The target is 6-pyruvoyl tetrahydropterin synthase from a marine sediment metagenome.

Target sequence: MLTVRTQIEAPGYHYWPAVSGESFLGNLHRHMFTFSAELRVDGVDREVEFFALQDQMRAILAHPSTPFNGLLLPRVGVAMSCEALAQTMGELLGQFGYSVASCSVSEDGESEGIWYNDDNGKA

Starting binder: PTLTKEEALAKLRELRERLEEIRANIPRGEGIEEILEIGYEALEVLKEVGPEETLRYVEVFLLLRQFPRSVPATQMINIVKNMERAVAAQ

A model of the two together, with the target as the first chain:
Amino acid sequence: MLTVRTQIEAPGYHYWPAVSGESFLGNLHRHMFTFSAELRVDGVDREVEFFALQDQMRAILAHPSTPFNGLLLPRVGVAMSCEALAQTMGELLGQFGYSVASCSVSEDGESEGIWYNDDNGKA
Amino acid sequence: PTLTKEEALAKLRELRERLEEIRANIPRGEGIEEILEIGYEALEVLKEVGPEETLRYVEVFLLLRQFPRSVPATQMINIVKNMERAVAAQ
């Protein structure tokens, strides 16, 4: 099985669930997120165009109808874990017609959440 | 609805088969406009049958049109297969 992998970085806003009565704004933190996608390919020669995939991933992050729209907006933020972000991106890339093997998200180059696609594109 | 489930599945299958012919016979990076037109035909079939998922696919096609160079036949084939699954699951 052949796969190709690419990634994008996006600054974003993440908040922790309220702790000890802290306000939503007091828990809002800025991070650099790295979204990585691993895609299955049938051929050996550039079946996936990496610049186009990266642009589509960025458009998904910014589009107001996706769960990520608040991720990029200061004072909104999202409470999604890295693994939830990875699952959401992987599922959306599948709706865009990519054969997704896995998707991962890290915060500030540290902790990584990974989603593996269990469907495997079965017939 | 103006289409039965079986009629919609047959139309989607025909459209997917047209995409498979493009993939087999037309060099990669060509035929992008025809690929998108077949995708829009499939979207119209989906609109007649499966309203819940349709809004997501409308947004997918809006985004795909912004980047037409990025829509090879394989990508559209997979989208139509997903539409077939959505119709079949109703």
């Amino acid at each position: 099985m052949l796969t190709v992998r690419t990634q994008i970085e996006a600054p974003g806003y993440h908040y922790w669930p309220a702790v000890s009565g802290e306000s939503f704004l007091g828990n809002l933190h800025r991070h650099m997120f790295t979204f990585s996608a691993e895609l299955r390919v049938d051929g050996v020669d550039r079946e996936v165009e990496f610049f186009a995939l990266q642009d589509q991933m960025r458009a998904i992050l910014a589009h107001p109808s996706t769960p990520f729209n608040g991720l990029l907006l200061p004072r909104v933020g999202v409470a999604m874990s890295c693994e939830a972000l990875a699952q959401t991106m992987g599922e959306l890339l599948g709706q865009f017609g990519y054969s997704v093997a896995s998707c991962s998200v890290s915060e500030d180059g540290e902790s990584e959440g990974i989603w593996y696609n269990d469907d495997n594109g079965k017939a | 609805p103006t289409l039965t489930k079986e009629e919609a599945l047959a139309k989607l299958r025909e459209l997917r088969e047209r995409l498979e012919e493009i993939r087999a016979n037309i060099p990669r990076g060509e035929g992008i406009e025809e690929i998108l037109e077949i995708g829009y035909e499939a979207l119209e079939v989906l609109k007649e049958v499966g309203p819940e998922e349709t809004l997501r696919y409308v947004e997918v096609f809006l985004l795909l049109r912004q980047f037409p160079r990025s829509v090879p036949a394989t990508q559209m084939i997979n989208i139509v297969k997903n539409m077939e699954r959505a119709v079949a699951a109703q």

All structures and outcomes here are computed predictions, untested by experiment.

Each variant is compared with the parent, the best design so far. We begin with R28Y+Y57F+R85I. Binder loop residue R28 hydrogen-bonds to the backbone of target R46, while Y57 and R85 only graze target Q95 and K122. So, this variant versus the parent: it is predicted to bind more weakly. It has no reliable pose, and the mutations' effects cannot be separated.

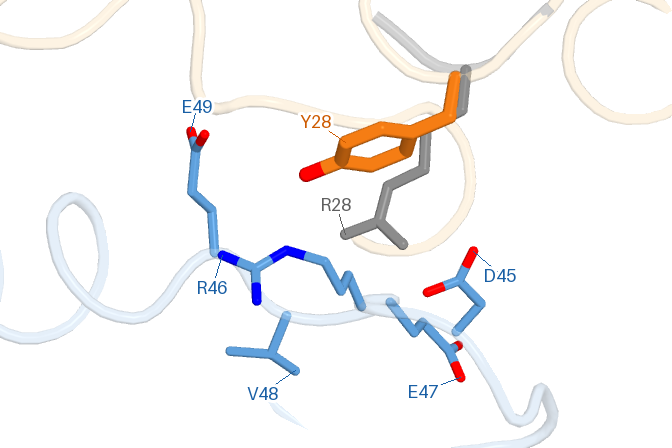
R28Y near target D45 to E49, overlaid on the parent's pose, with the old side chain gray, the new one orange and target residues blue. The close-ups each come from a single predicted structure, whose polar contacts are dashed; the description keeps to bonds found in a majority of the models.

Q75T changes a helix 4 glutamine that hydrogen-bonds to the backbone of target F96 and lies against G97 and Y98. With the parent as the baseline, Q75T lowers predicted affinity. The pose becomes uncertain, perhaps because threonine is too short to reach that backbone.

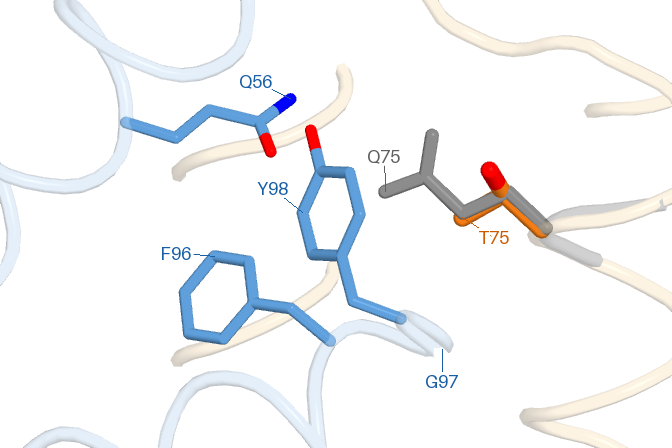
Q75T near target F96, G97 and Y98, overlaid on the parent's pose.

In helix 3, the binder's E59 rests against target S65. Consider E59S, which tends to leave predicted binding alone. Serine makes no lasting contact, so the glutamate probably contributes little. The parent stays.

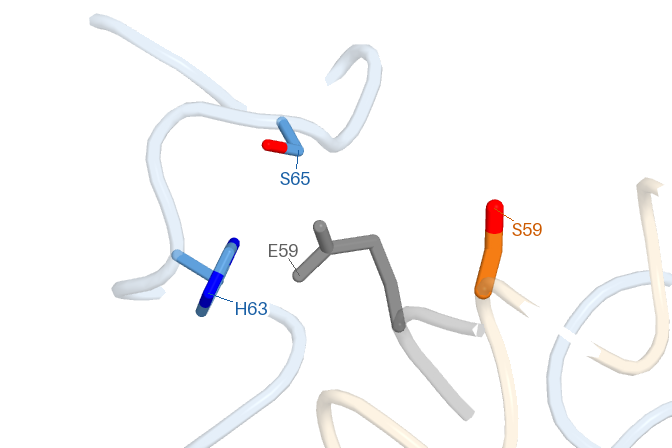
E59S beside target H63 and S65.

R28G removes the side chain that reaches the backbone of target R46. Against the parent, the variant is expected to bind more weakly. No dependable pose emerges; the lost contact or a floppier loop could be responsible.

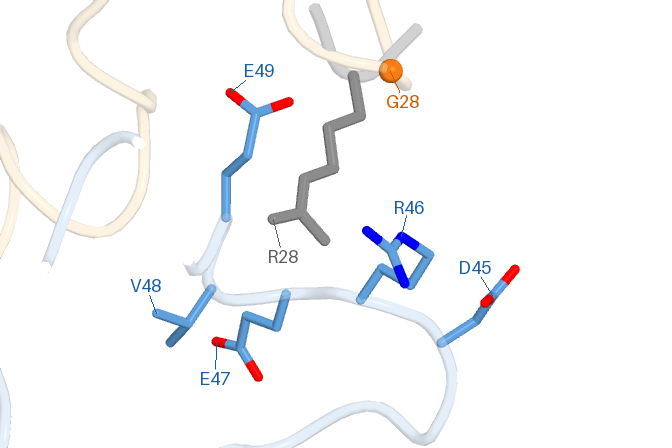
R28G near target D45 to E49, overlaid on the parent's pose.

I79L alters a helix 4 residue that sits against target F96. Relative to the parent, it lowers computed affinity. The model cannot place the binder with confidence. Leucine is similarly hydrophobic but branches differently, suggesting that shape matters here.

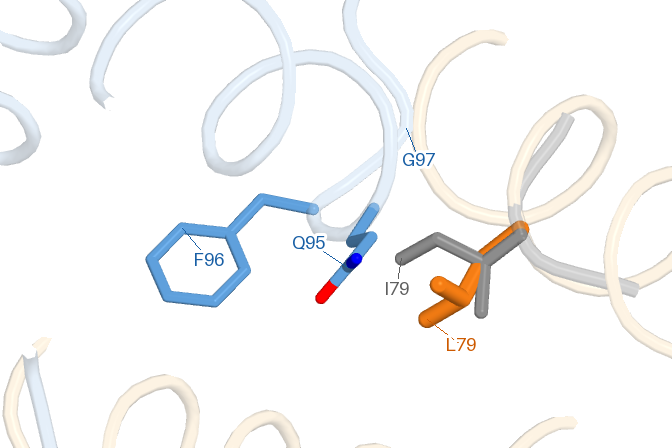
I79L beside target Q95, F96 and G97.

The binder's T74, in helix 4, only brushes target E47. Consider T74D, which leaves predicted binding about where it is. Aspartate finds no stable partner, the pose shifts, and the binder loses R28's hydrogen bond to target R46 and F67's contact with target D55. Those contacts seem dispensable in this pose. The mutation is not kept.

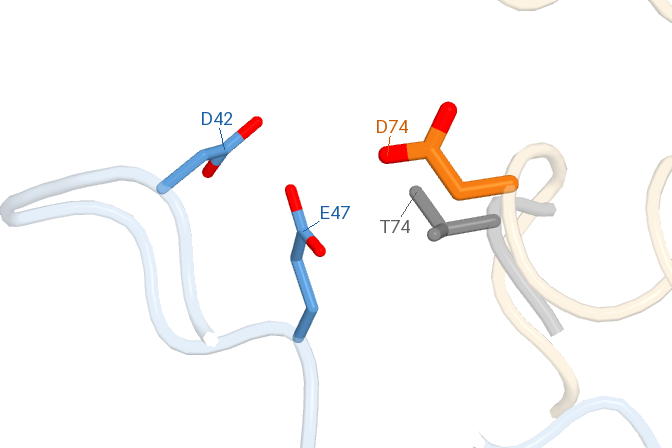
T74D near target D42 and E47.

R28Y+V60F+N82R replaces binder residues that hydrogen-bond to the backbone of target R46, touch F96 and hydrogen-bond to the backbone of G94, respectively. So, variant versus parent: predicted binding is weaker. The pose is unresolved. Phenylalanine might crowd target F96, but no mutation can be singled out.

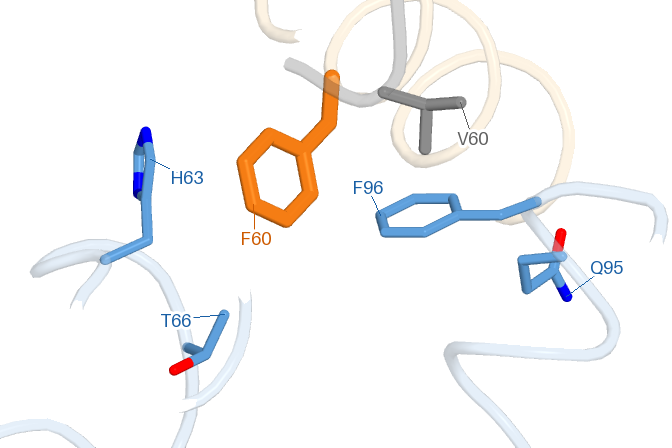
V60F beside target H63, T66, Q95 and F96.

R56L changes a helix 3 arginine lying against target Q95. Taking the parent as the baseline, it lowers modelled affinity. There is no trustworthy pose to inspect, though the target's amide may prefer a polar neighbour.

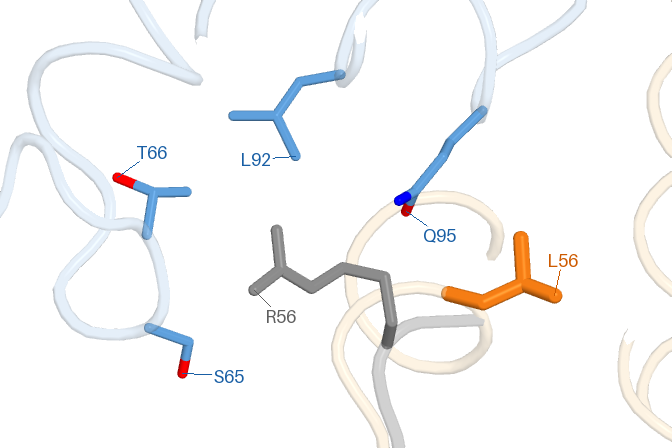
R56L near target S65, T66, L92 and Q95.

Return to the binder's Q75, hydrogen-bonded to the backbone of target F96. Consider Q75E, which tends to worsen predicted binding. Again the pose is uncertain. Glutamate has the same reach, but it is charged and cannot donate a hydrogen bond, so the amide probably matters.

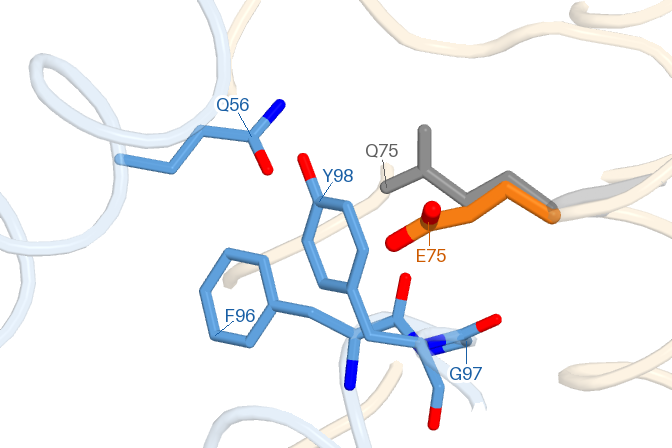
Q75E near target F96, G97 and Y98, overlaid on the parent's pose.

E59M replaces the binder glutamate beside target S65. Against the parent, the variant is predicted to bind far more tightly, and it becomes the new parent. Methionine meets target T66, and binder L63 gains contact with target A59 and I60. Since serine made little difference, removing the charge seems insufficient; a long, flexible, nonpolar side chain probably helps helix 3 settle in.

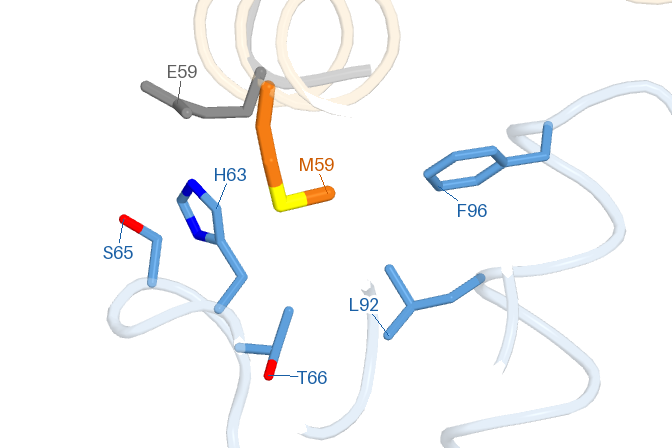
E59M among target H63, S65, T66, L92 and F96.

R23A shortens a helix 1 residue with no persistent target contact. It keeps predicted affinity near the parent's baseline and is not adopted. Alanine makes no steady contact either, as befits a position outside the interface.

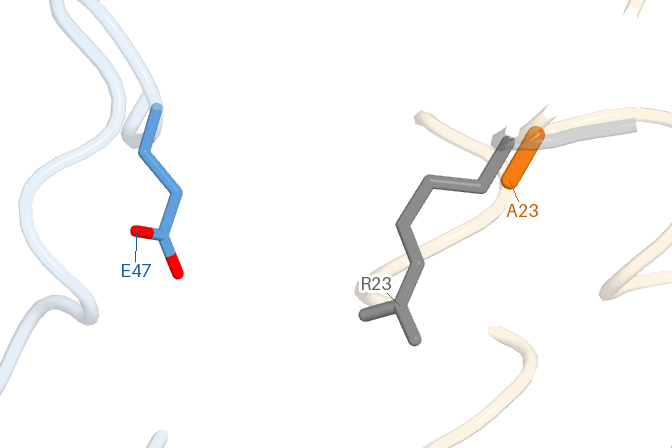
R23A with target E47.

Binder loop residue F67 lies on target D55 and A59. Consider F67Y, which tends to leave computed binding unchanged. Tyrosine keeps D55, and its backbone hydrogen-bonds to target Q56. Binder M59, P68 and I79 gain target F96, A52 and G97, respectively, while L63 loses target I60 and Q75 loses a hydrogen bond to target Q56. The changes may cancel out, and phenylalanine stays.

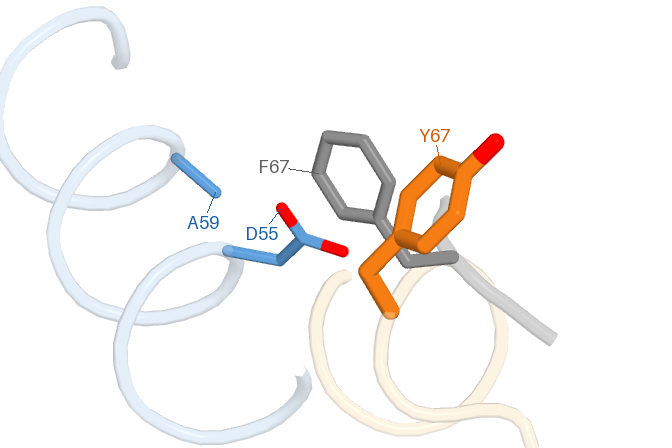
F67Y beside target D55 and A59.

I32A trims a helix 2 residue that has no regular contact with the target. So, variant versus parent: predicted binding is tighter, and I32A is carried forward. Alanine also stays clear of the target, but binder L64 now touches target Q56 and binder Q75 hydrogen-bonds to target Y98. The effect is presumably indirect, perhaps through repacking of the binder's helices.

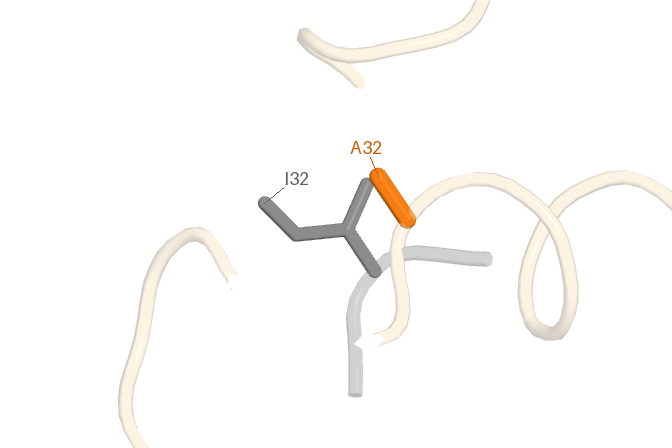
I32A, with no target residue close enough to be drawn.

R56Q+L63V+L64V reworks helix 3, where R56 touches target Q95, L63 touches A59, I60, H63 and F96, and L64 touches Q56 and F96. With the parent as the baseline, the combination raises predicted affinity and becomes the new parent. The new glutamine hydrogen-bonds to target Q95. Both valines keep target F96, though V63 gives up I60 and V64 gives up target Q56. Binder M59 adds target S65 and L92, binder P72 meets target A52, and R28 loses its hydrogen bond to target R46. Smaller side chains may let the helix sit closer, but the credit cannot be divided.

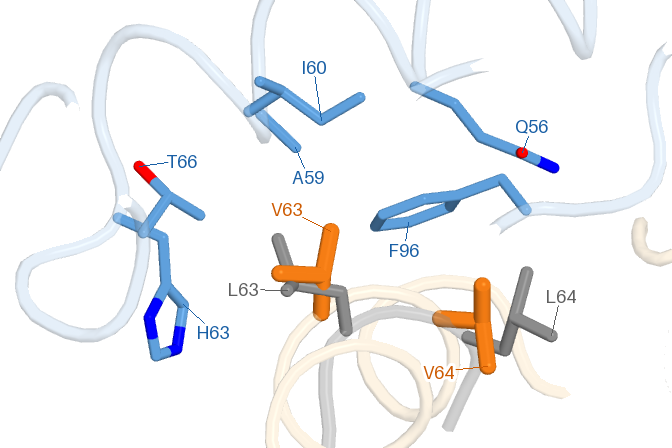
L63V+L64V among target Q56, A59, I60, H63 and F96.

The binder's Q75 now hydrogen-bonds to target Q56, Y98 and the backbone of F96. Consider Q75W, which greatly worsens predicted binding. Tryptophan abandons that network, hydrogen-bonding to the backbone of target A52 and lying against target D55 and Q56. The pose shifts; binder L62 and N82 find new contacts, but V64 loses target F96, F67 loses target D55, and binder Q56 no longer rests on target Q95. The ring is probably too bulky for the glutamine's site.

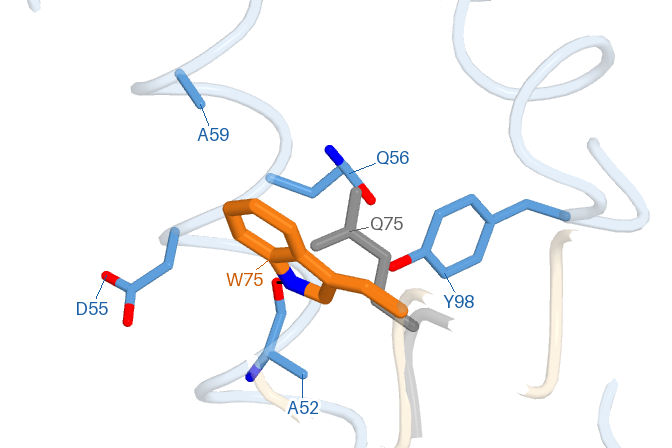
Q75W near target A52, D55, Q56 and Y98, with the parent overlaid on the new pose.

In R28K+F67Y+Q75N, the outgoing arginine touches target D45, the phenylalanine covers target D55, Q56 and A59, and the glutamine holds the network just described. Against the parent, this variant is expected to bind far more weakly. Lysine and tyrosine only skim the target, and binder P72 loses target A52, although binder Q66 gains a hydrogen bond to target H63. Asparagine still bonds to the backbone of target F96, but not to target Q56 or Y98. Its shorter reach is a plausible cause, though it is not tested alone.

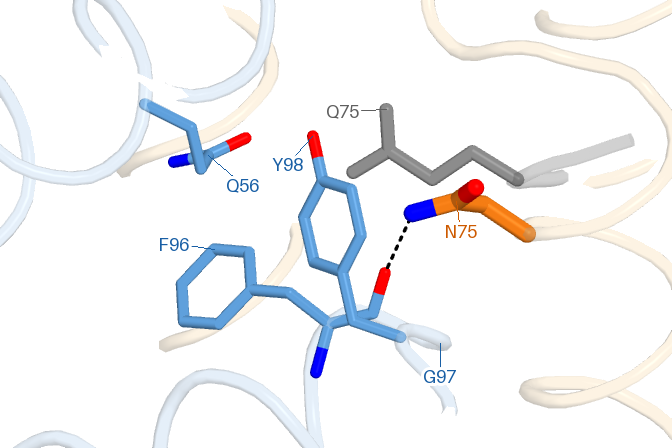
Q75N beside target Q56, F96, G97 and Y98.

F67L+S70I+Q75Y replaces the same phenylalanine and glutamine, plus a loop serine that grazes target A52. Relative to the parent, it sharply lowers predicted affinity. No convincing pose remains. Losing the glutamine would fit the earlier variants, but the loop mutations may contribute.

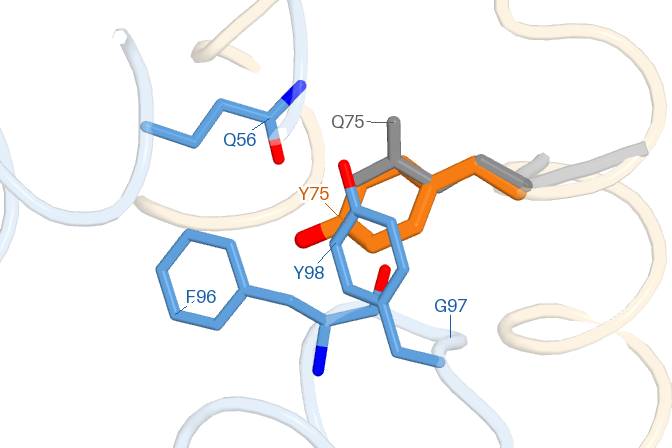
Q75Y near target Q56, F96, G97 and Y98, overlaid on the parent's pose.

The binder's L62, in helix 3, lightly touches target H63 and S65. Consider L62Y, which tends to worsen modelled binding. Tyrosine settles against target H63, and binder R28 gains a salt bridge with target E49. However, M59 trades target S65 and L92 for H63, and V63 trades target H63 for Q56. The ring seems to displace its neighbours from better contacts.

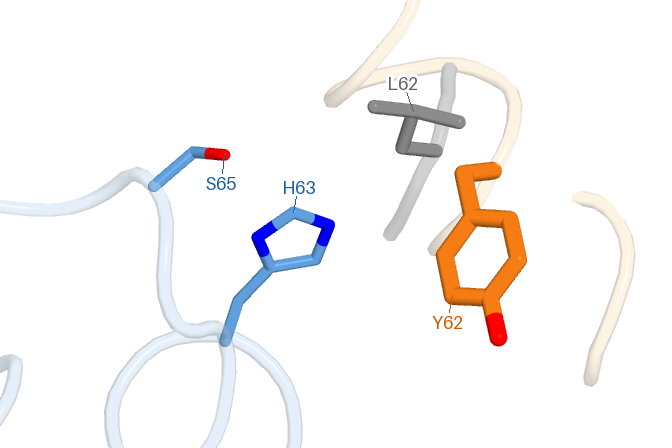
L62Y beside target H63 and S65.

The best design is therefore I32A+R56Q+E59M+L63V+L64V. It has a confidently modelled interface and is predicted to bind far better than the starting binder.

Final binder: PTLTKEEALAKLRELRERLEEIRANIPRGEGAEEILEIGYEALEVLKEVGPEETLQYVMVFLVVRQFPRSVPATQMINIVKNMERAVAAQ

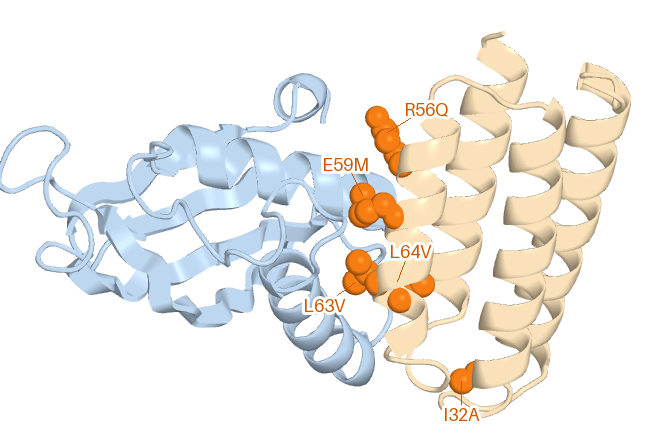
The final complex, with the target pale blue, the binder pale orange and the mutated side chains as orange spheres.

The predictions favor a nonpolar patch around target F96, made of binder M59, V60, V63, V64 and I79. Methionine at 59, which also reaches target S65, T66 and L92, gives the largest gain, and isoleucine is preferred to leucine at 79. Beside the patch, they favor amides: Q75 for target Q56, Y98 and the F96 backbone, N78 and N82 for the backbone of target G97 and G94, and binder Q56 for target Q95. Of these, position 75 has the strongest evidence, since every variant that changes it fares worse. An aromatic ring at binder position 67 covers target D55 and A59, and alanine at 32 appears to help from outside the interface.

The predictions argue against shortening, charging or enlarging the binder's Q75, and against glycine at 28, leucine at 56 and tyrosine at 62. On this target, a close fit around F96 with well-placed hydrogen bonds appears to count for more than added bulk.